The target is a TonB-dependent receptor from Bacteroidota.

Target sequence: MKRILFSMALIFFVFTGFTKNENEKSDVAADNKLAVVDLSGIITDEKTGELLVGVEVCLKGTEQKTYTDFDGRFSFKNVKKGNYDIVSSYISYEKQLVKNVQADQTKNQLEIKLQASN

Starting nanobody, numbered sequentially along the chain: QVQLVESGGGLVQAGGSLRLSCAASGYDSNFYEMGWFRQAPGKEREGVAAMDSSGLIILYADSVKGRFTISRDKGKNTVYLQMDSLKPEDTATYYCAADSEWRSLSDFEQWGQGTQVTVSS

Backbone model:
């Protein structure tokens, strides 16, 4: 019994210690001293509150685009600090533009509500 | 002259709830964004939540997501902050703020006088 716990703890550490993290930066072009942030949020139906999956989300002024996951969440990683417009597009919904999103804080959570097209 | 008036603050035990209200009065109060900020003694003021005039664009500080909900009355210049699962670290003076532009919890043009929220352990 105790030996199994050891193995699980070891496996856990190996994966969490992933952190080797950090490697990453992959090479980085971006300077480690540049203040980059992540931008994230969720997208819901305005009337029902239902999480919307597969919504296309574009970070204007960059080439970055992503899609909401099964929890209705989107994320843009390693965004340089600055102000951005975000456009959300989904079939049968009006496009939603969020202007002047300031990528200059370390922890923000957007909620974007989409209105169904009539 | 626009005036922002907060209400609903008070003393509550940890795990409890409070609902703050902010009414904008006077003149043509066509704010694009309204939001809530807070400041604890000895700390810098920080943004808590904001909402645009349509109610479709909402921003939360990570520290309050899932516990706090910003909302507004349709057709009124009143915003609310429902605060659930309150923690002692939520103790602060809470300020309502409004701006004619979207500020993403940045510096706002208009500010209320603040209402105290104290969460006891």
């Amino acid at each position: 019994m105790k030996r199994i716990l050891f193995s699980m703890a070891l496996i856990f550490f190996v994966f969490t210690g992933f952190t080797k993290n950090e490697n990453e930066k992959s090479d980085v072009a971006a300077d480690n001293k540049l203040a980059v942030v992540d931008l994230s949020g969720i997208i819901t139906d305005e009337k029902t509150g239902e999480l919307l999956v597969g919504v296309e989300v574009c970070l204007k002024g960059t080439e970055q685009k992503t899609y909401t996951d099964f929890d209705g969440r989107f994320s843009f990683k390693n965004v340089k600090k600055g102000n951005y417009d975000i456009v959300s597009s989904y079939i049968s919904y009006e496009k939603q533009l969020v202007k002047n999103v300031q990528a200059d804080q370390t922890k923000n959570q957007l909620e974007i509500k989409l209105q169904a097209s009539n | 002259q626009v005036q922002l008036v907060e209400s609903g603050g008070g003393l509550v035990q940890a795990g409890g709830s409070l609902r703050l209200s902010c009414a904008a009065s006077g003149y043509d109060s066509n704010f694009y964004e309204m939001g809530w900020f807070r400041q604890a003694p000895g700390k810098e003021r920080e943004g808590v939540a904001a909402m645009d005039s349509s109610g479709l664009i909402i921003l939360y500080a990570d520290s309050v997501k899932g516990r706090f909900t910003i909302s507004r009355d349709k057709g009124k210049n009143t915003v609310y902050l429902q605060m659930d699962s309150l923690k002692p670290e939520d103790t602060a003076t809470y300020y309502c703020a409004a701006d004619s532009e979207w500020r993403s919890l940045s510096d706002f043009e208009q500010w209320g006088q603040g209402t105290q929220v104290t969460v006891s352990s």

All structures and binding outcomes described here came from computational prediction, and none was measured.

## Variant 1: I57H

In the nanobody's CDR2, I57 rested against Q96 and V98 on a target strand. Changing it to histidine was expected to reduce affinity sharply, and the model could no longer place the binder reliably. A polar ring was probably a poor partner for the greasy side chain of V98.

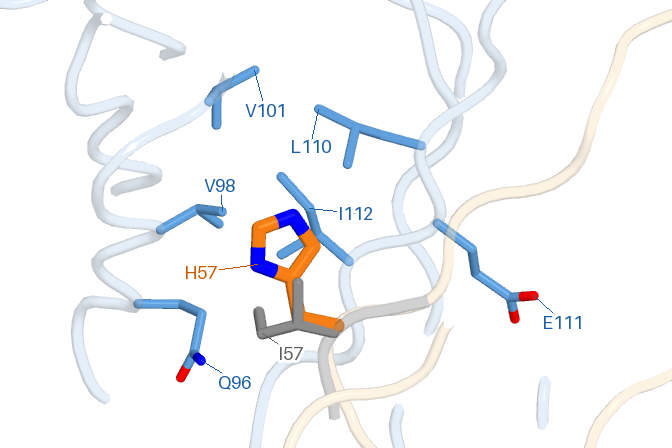
I57H overlaid on the baseline pose, with the old side chain gray, the new one orange and target residues, including Q96 and V98, blue. The close-ups each come from a single predicted structure, whose polar contacts are dashed; a bond that most other predictions lack is treated as absent in the text.

## Variant 2: I58E

Next door, I58 paired its backbone with target E111 and packed against that residue. With glutamate here, a large loss of affinity was expected, and no dependable pose emerged. The likely cause was repulsion between neighboring carboxylates, right where the two backbones had to meet.

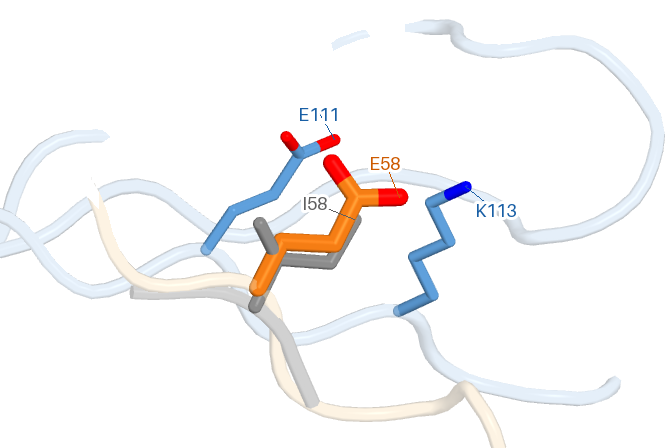
I58E on the baseline pose, beside target E111 and K113.

## Variant 3: L56A+I58V+L59F+L105V

In CDR2, L56 lay against target E46, K113 and Q115 and shared a backbone hydrogen bond with K113. I58 covered target E111 and L59 met N108 and L110, while L105 in CDR3 only grazed N108. Together the changes were expected to weaken binding severely, leaving the pose uncertain. Trimming two side chains and enlarging a third may have spoiled the fit of CDR2.

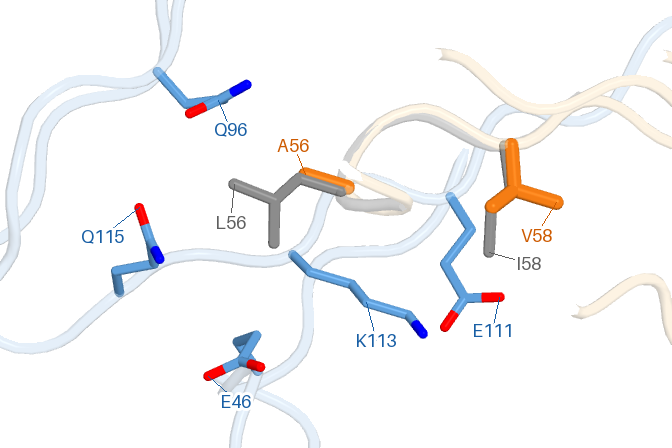
L56A and I58V on the baseline pose, near target E46, E111 and K113.

## Variant 4: L56I+L59I+S104E+S106F

Both CDR2 leucines, which packed around target K113 and L110, became isoleucine. In CDR3, S104 had hydrogen-bonded to the backbone of target N100, and S106 to target Q102. Expected affinity fell steeply, and no reliable complex formed. Altered branching in CDR2 or the loss of both serine hydroxyls could have been responsible.

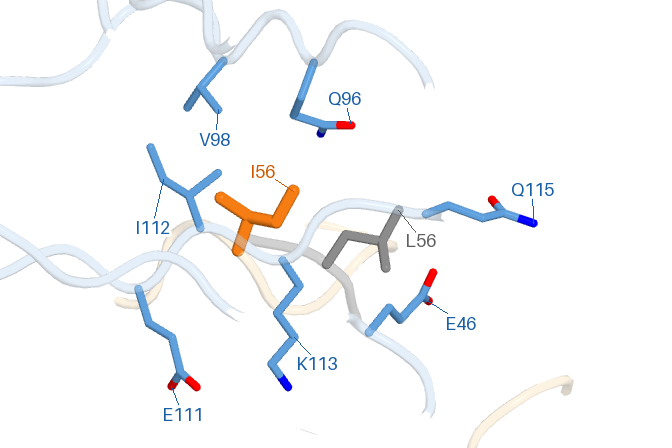
L56I with target E46, K113 and Q115.

## Variant 5: I58M+R103K+S104G+L105T

This variant changed I58, over target E111, and a stretch of CDR3 where R103 brushed target Q102, S104 bonded to N100 and L105 brushed N108. Affinity was expected to stay about the same, so the baseline was retained.

In a shifted pose, M58 kept the backbone bond and packed on target E111 and K113. The new CDR3 residues made no lasting contact, and S106 lost its bond to target Q102. Those contacts were perhaps dispensable, or methionine's reach made up for them.

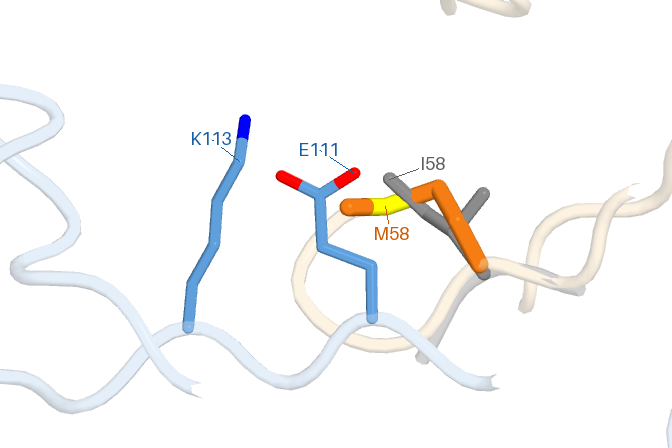
I58M near target E111 and K113, with the old binder overlaid on the new pose.

## Variant 6: G55S+L56Y+R103Y

G55 and R103 lay only lightly against target K113 and Q102, respectively, whereas L56 sat among E46, K113 and Q115. The combination was expected to cut affinity heavily and gave no trustworthy pose. Tyrosine may have crowded that site, or the turn before it may have needed glycine's flexibility.

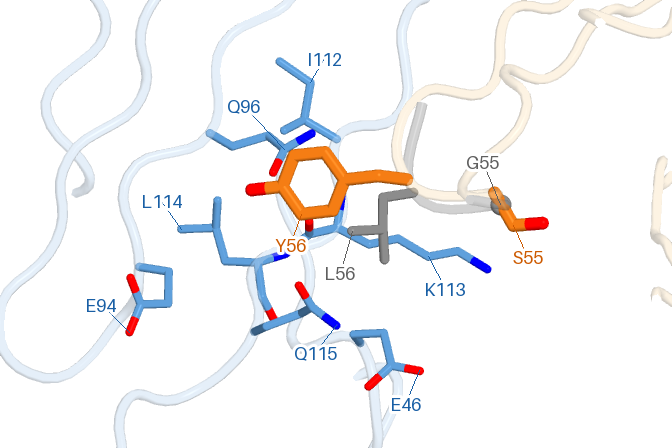
L56Y and G55S on the baseline pose, near target E46, K113 and Q115.

## Variant 7: G55T+L56E+I58Y+S106L

G55, L56 and I58 lined the target strand at K113 and E111, with L56 also reaching E46, and S106 bonded to target Q102. A major drop in affinity was expected, with the binding mode unresolved. An acid facing target E46 was a plausible culprit, though it was not tested alone.

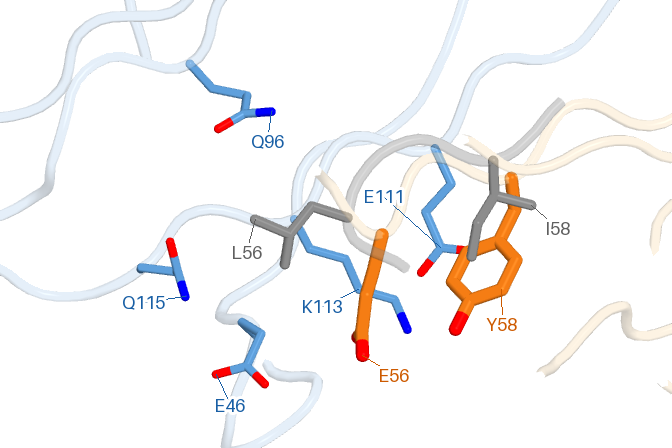
L56E and I58Y on the baseline pose, near target E46, E111 and K113.

## Variant 8: E33T+W102F+F108M

Of these binder residues, only W102 in CDR3 steadily engaged the target, packing on N100 and making a backbone hydrogen bond to it. The variant was expected to reduce affinity. F102 settled on target V98 instead, while T33 and M108 made no steady contact. Losing the hold on N100 probably mattered, although the other changes could have reshaped the loops.

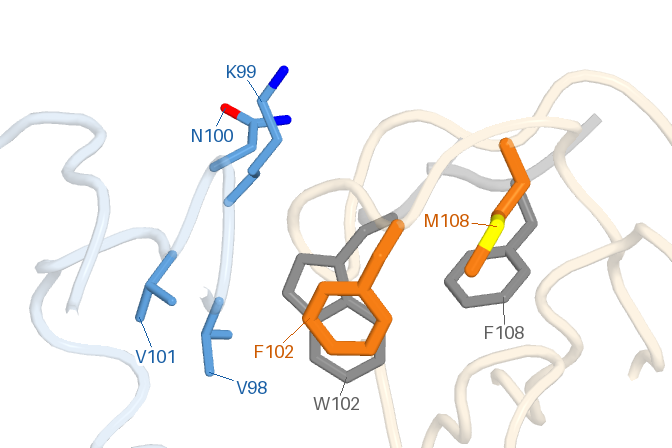
W102F and F108M near target V98 and N100.

## Variant 9: L56R

L56, which packed on target E46, K113 and Q115, became arginine. This single change was expected to enhance affinity greatly, and it became the new baseline.

R56 gave up target Q115 but preserved the packing on E46 and K113 and the backbone bond to K113. It also gained a salt bridge to E46 and a hydrogen bond to Q96. Arginine's long stem apparently did the leucine's job while its charged tip satisfied polar groups that leucine could not.

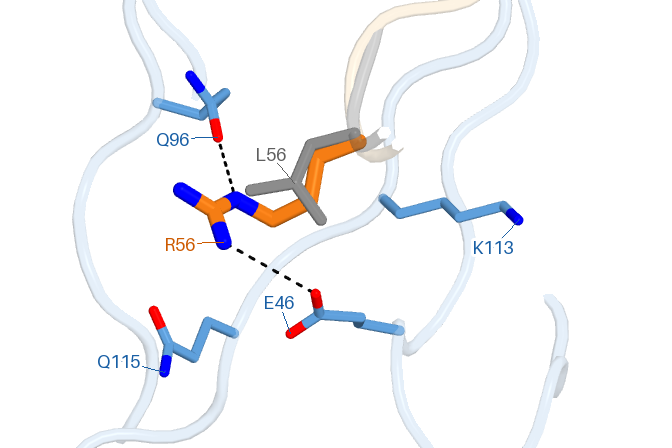
L56R with target E46, Q96 and K113.

## Variant 10: R56G+I58V+S104T+L105G

In the new baseline, R56 held target E46 and Q96, I58 packed on E111 and K113, S104 met N100 and Q102, and L105 skimmed N108. These replacements were expected to lower affinity drastically, and the pose became unreliable. Glycine could supply neither the salt bridge nor the packing of R56, which likely accounted for much of the loss.

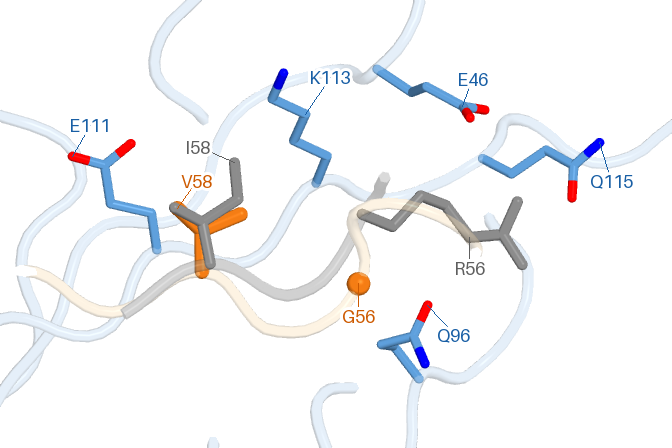
R56G and I58V on the baseline pose, near target E46, Q96 and E111.

## Variant 11: G55D+R103T+L105H

All three positions were peripheral, with G55 just reaching target K113, R103 near N100 and L105 near N108. Expected affinity dropped markedly, and no convincing pose remained. Such faint contacts did not explain the result, so loop conformation may have been involved.

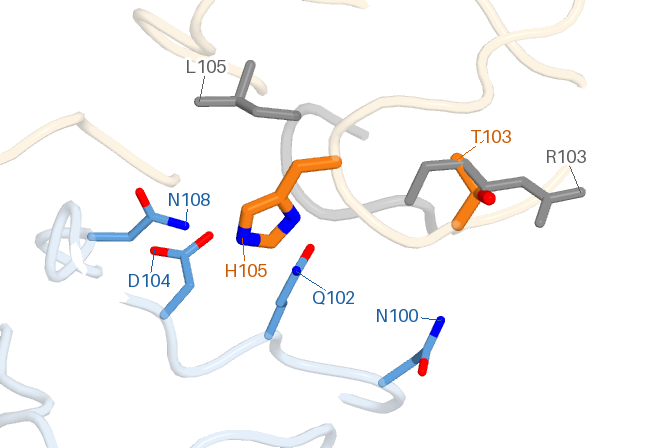
L105H and R103T near target N100, Q102 and N108.

## Variant 12: N30D

N30, in CDR1, had no stable contact with the target. Aspartate there was expected to reduce affinity by a wide margin. D30 made no steady contact either, but W102 lost its packing on target N100, and S104 its packing on Q102. This suggested an indirect effect on CDR3, by an unclear route.

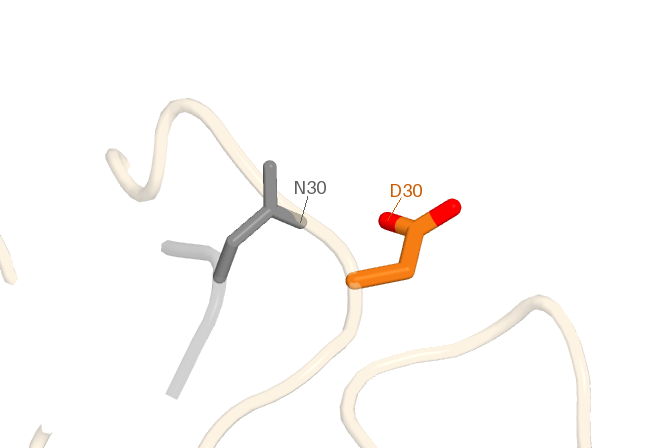
N30D, with the old binder overlaid on the new pose and no target residue close enough to draw.

## Variant 13: N30D+I57V+S104G

N30D returned alongside changes to I57, which touched target Q96 and V98, and S104, which bonded to N100 and packed on Q102. This set was expected to enhance affinity, and all three changes were carried forward.

V57 retained only target V98, G104 scarcely reached Q102, and D30 stayed out of contact. The thinner contacts did not explain the gain. Valine may have left room for R56 at target Q96, or glycine may have relaxed CDR3. Either way, the effect of N30D appeared to depend on its context.

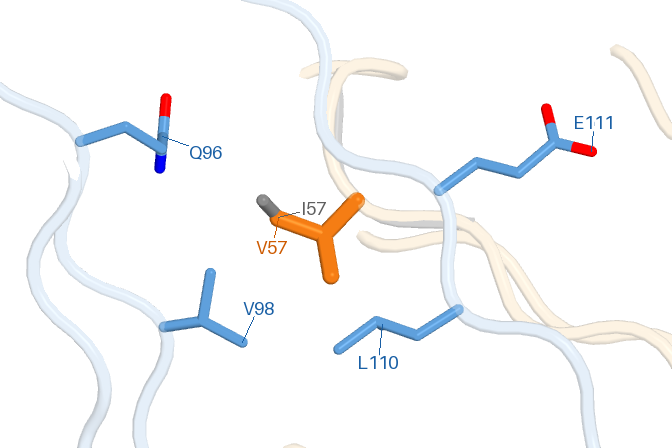
I57V near target Q96 and V98, with the old binder overlaid on the new pose.

## Variant 14: I58V+W102Y+R103G+S106F

I58 packed on target E111 and K113, W102 held N100, and R103 and S106 lay at the fringe of target Q102. Changing all four was expected to reduce affinity substantially, and the model found no secure placement. Reshaping contacts in both CDR2 and CDR3 may have been too disruptive. Every variant containing I58V fared badly, but none isolated it.

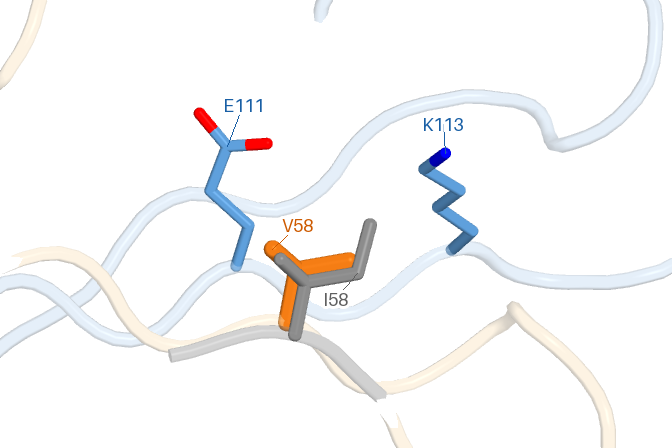
I58V beside target E111 and K113.

## Variant 15: D28N+E33D+L105F+S106E

D28 and E33 in CDR1 made no steady target contact. In CDR3, L105 grazed target Q102 and N108, and S106 grazed Q102. An increase in affinity was expected, making this the baseline.

F105 now packed on target N108, and E106 both packed on Q102 and hydrogen-bonded to it. W102 lost its packing on target N100 but kept its backbone bond. A broad ring and a longer hydrogen-bond acceptor plausibly closed gaps to these two amides, although N28 and D33, still out of contact, may have contributed.

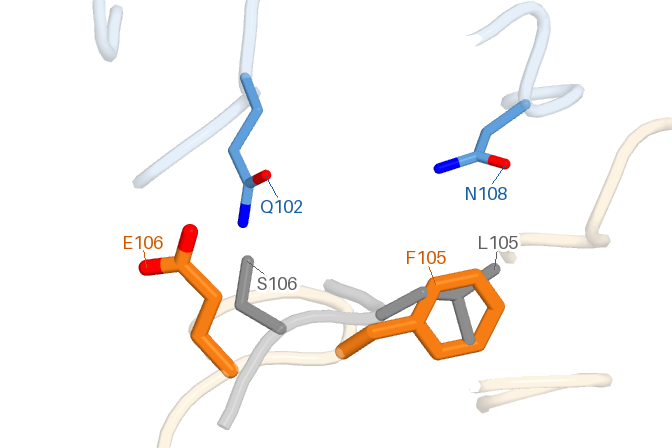
L105F and S106E with target Q102 and N108.

## Variant 16: I58P+L59I+R103N

I58 paired with the backbone of target E111, L59 packed on N108 and L110, and R103 lightly met N100 and Q102. The variant was expected to bind far more weakly and had no well-defined pose. Proline lacks a backbone NH and distorts strands, so it probably broke the pairing.

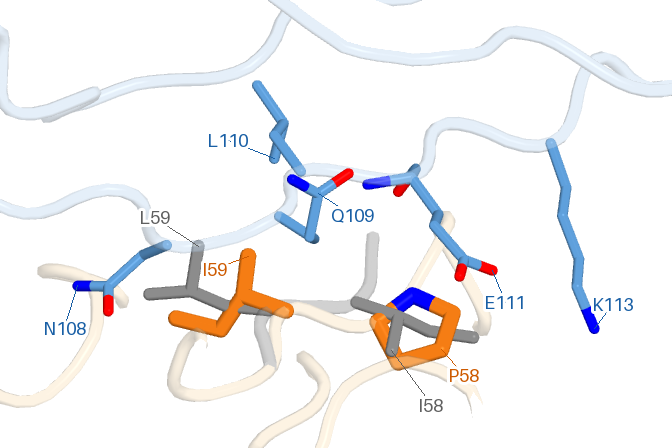
I58P and L59I on the baseline pose, near target N108, L110 and E111.

## Variant 17: R56K+I58L+E101F+W102A

R56 linked target E46 and Q96, I58 covered E111, and E101 and W102 faced N100, the former only marginally. Here the expectation was a steep reduction in affinity, with no credible pose. Lysine kept the charge but may have been unable to bond to both partners, and removing the tryptophan ring could have unsettled CDR3.

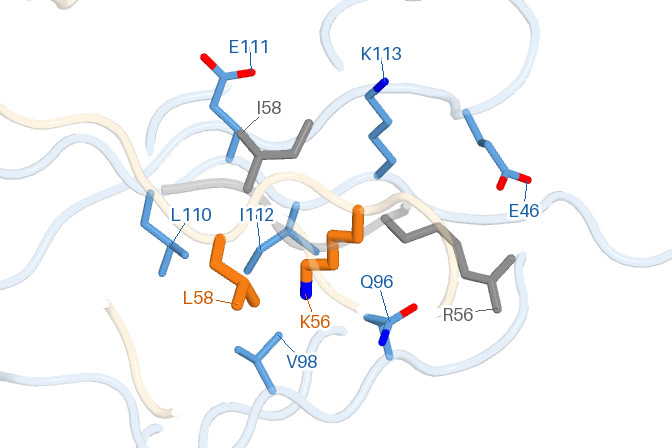
R56K and I58L on the baseline pose, near target E46, Q96 and E111.

## Variant 18: G55E+R56K+V57T+L59F

These changes ran along CDR2, where G55 skirted target K113, R56 held E46 and Q96, V57 met V98, and L59 met N108 and L110. They were expected to reduce affinity strongly, and the binder's position was left in doubt. Threonine's hydroxyl beside target V98 and the loss of arginine's forked tip were both possible causes.

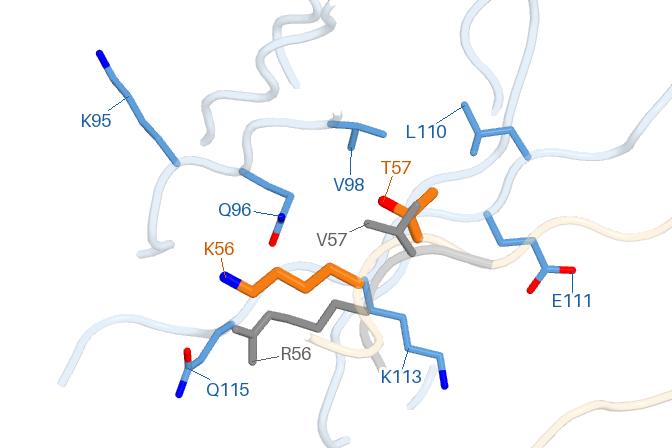
R56K and V57T on the baseline pose, near target Q96, V98 and K113.

## The design and its target

The best design was variant 15, carrying D28N+N30D+E33D+L56R+I57V+S104G+L105F+S106E. Its interface was confidently modelled, and it was expected to bind far more tightly than the starting nanobody.

Final sequence: QVQLVESGGGLVQAGGSLRLSCAASGYNSDFYDMGWFRQAPGKEREGVAAMDSSGRVILYADSVKGRFTISRDKGKNTVYLQMDSLKPEDTATYYCAADSEWRGFEDFEQWGQGTQVTVSS

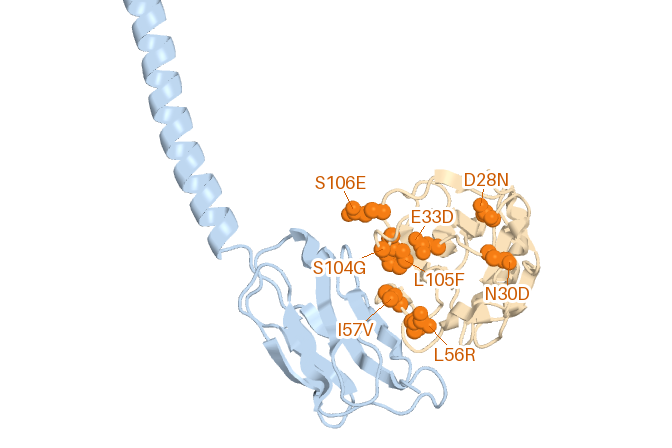
The final complex, with the target pale blue, the binder pale orange and the changed side chains as orange spheres.

Above all, the predictions favored a binder strand running along the target's edge, with R56, I58 and Y60 making backbone bonds to target K113, E111 and Q109. Arginine at 56, reaching target E46 and Q96, was the only improvement isolated as a single change. Position 57 suited a small aliphatic side chain against target V98, 58 suited isoleucine or possibly methionine, and 59 stayed leucine against target L110. Framework D62 and K65, never varied, rested on target K107 and Q109.

In CDR3, the predictions favored keeping W102 at target N100 and, as part of a combined change, an aromatic at 105 for N108 and glutamate at 106 for Q102. They argued against histidine at 57 and glutamate at 58 and, less directly, against proline in the strand or replacing G55. Even CDR1 changes away from the target needed judging in the context of the whole design.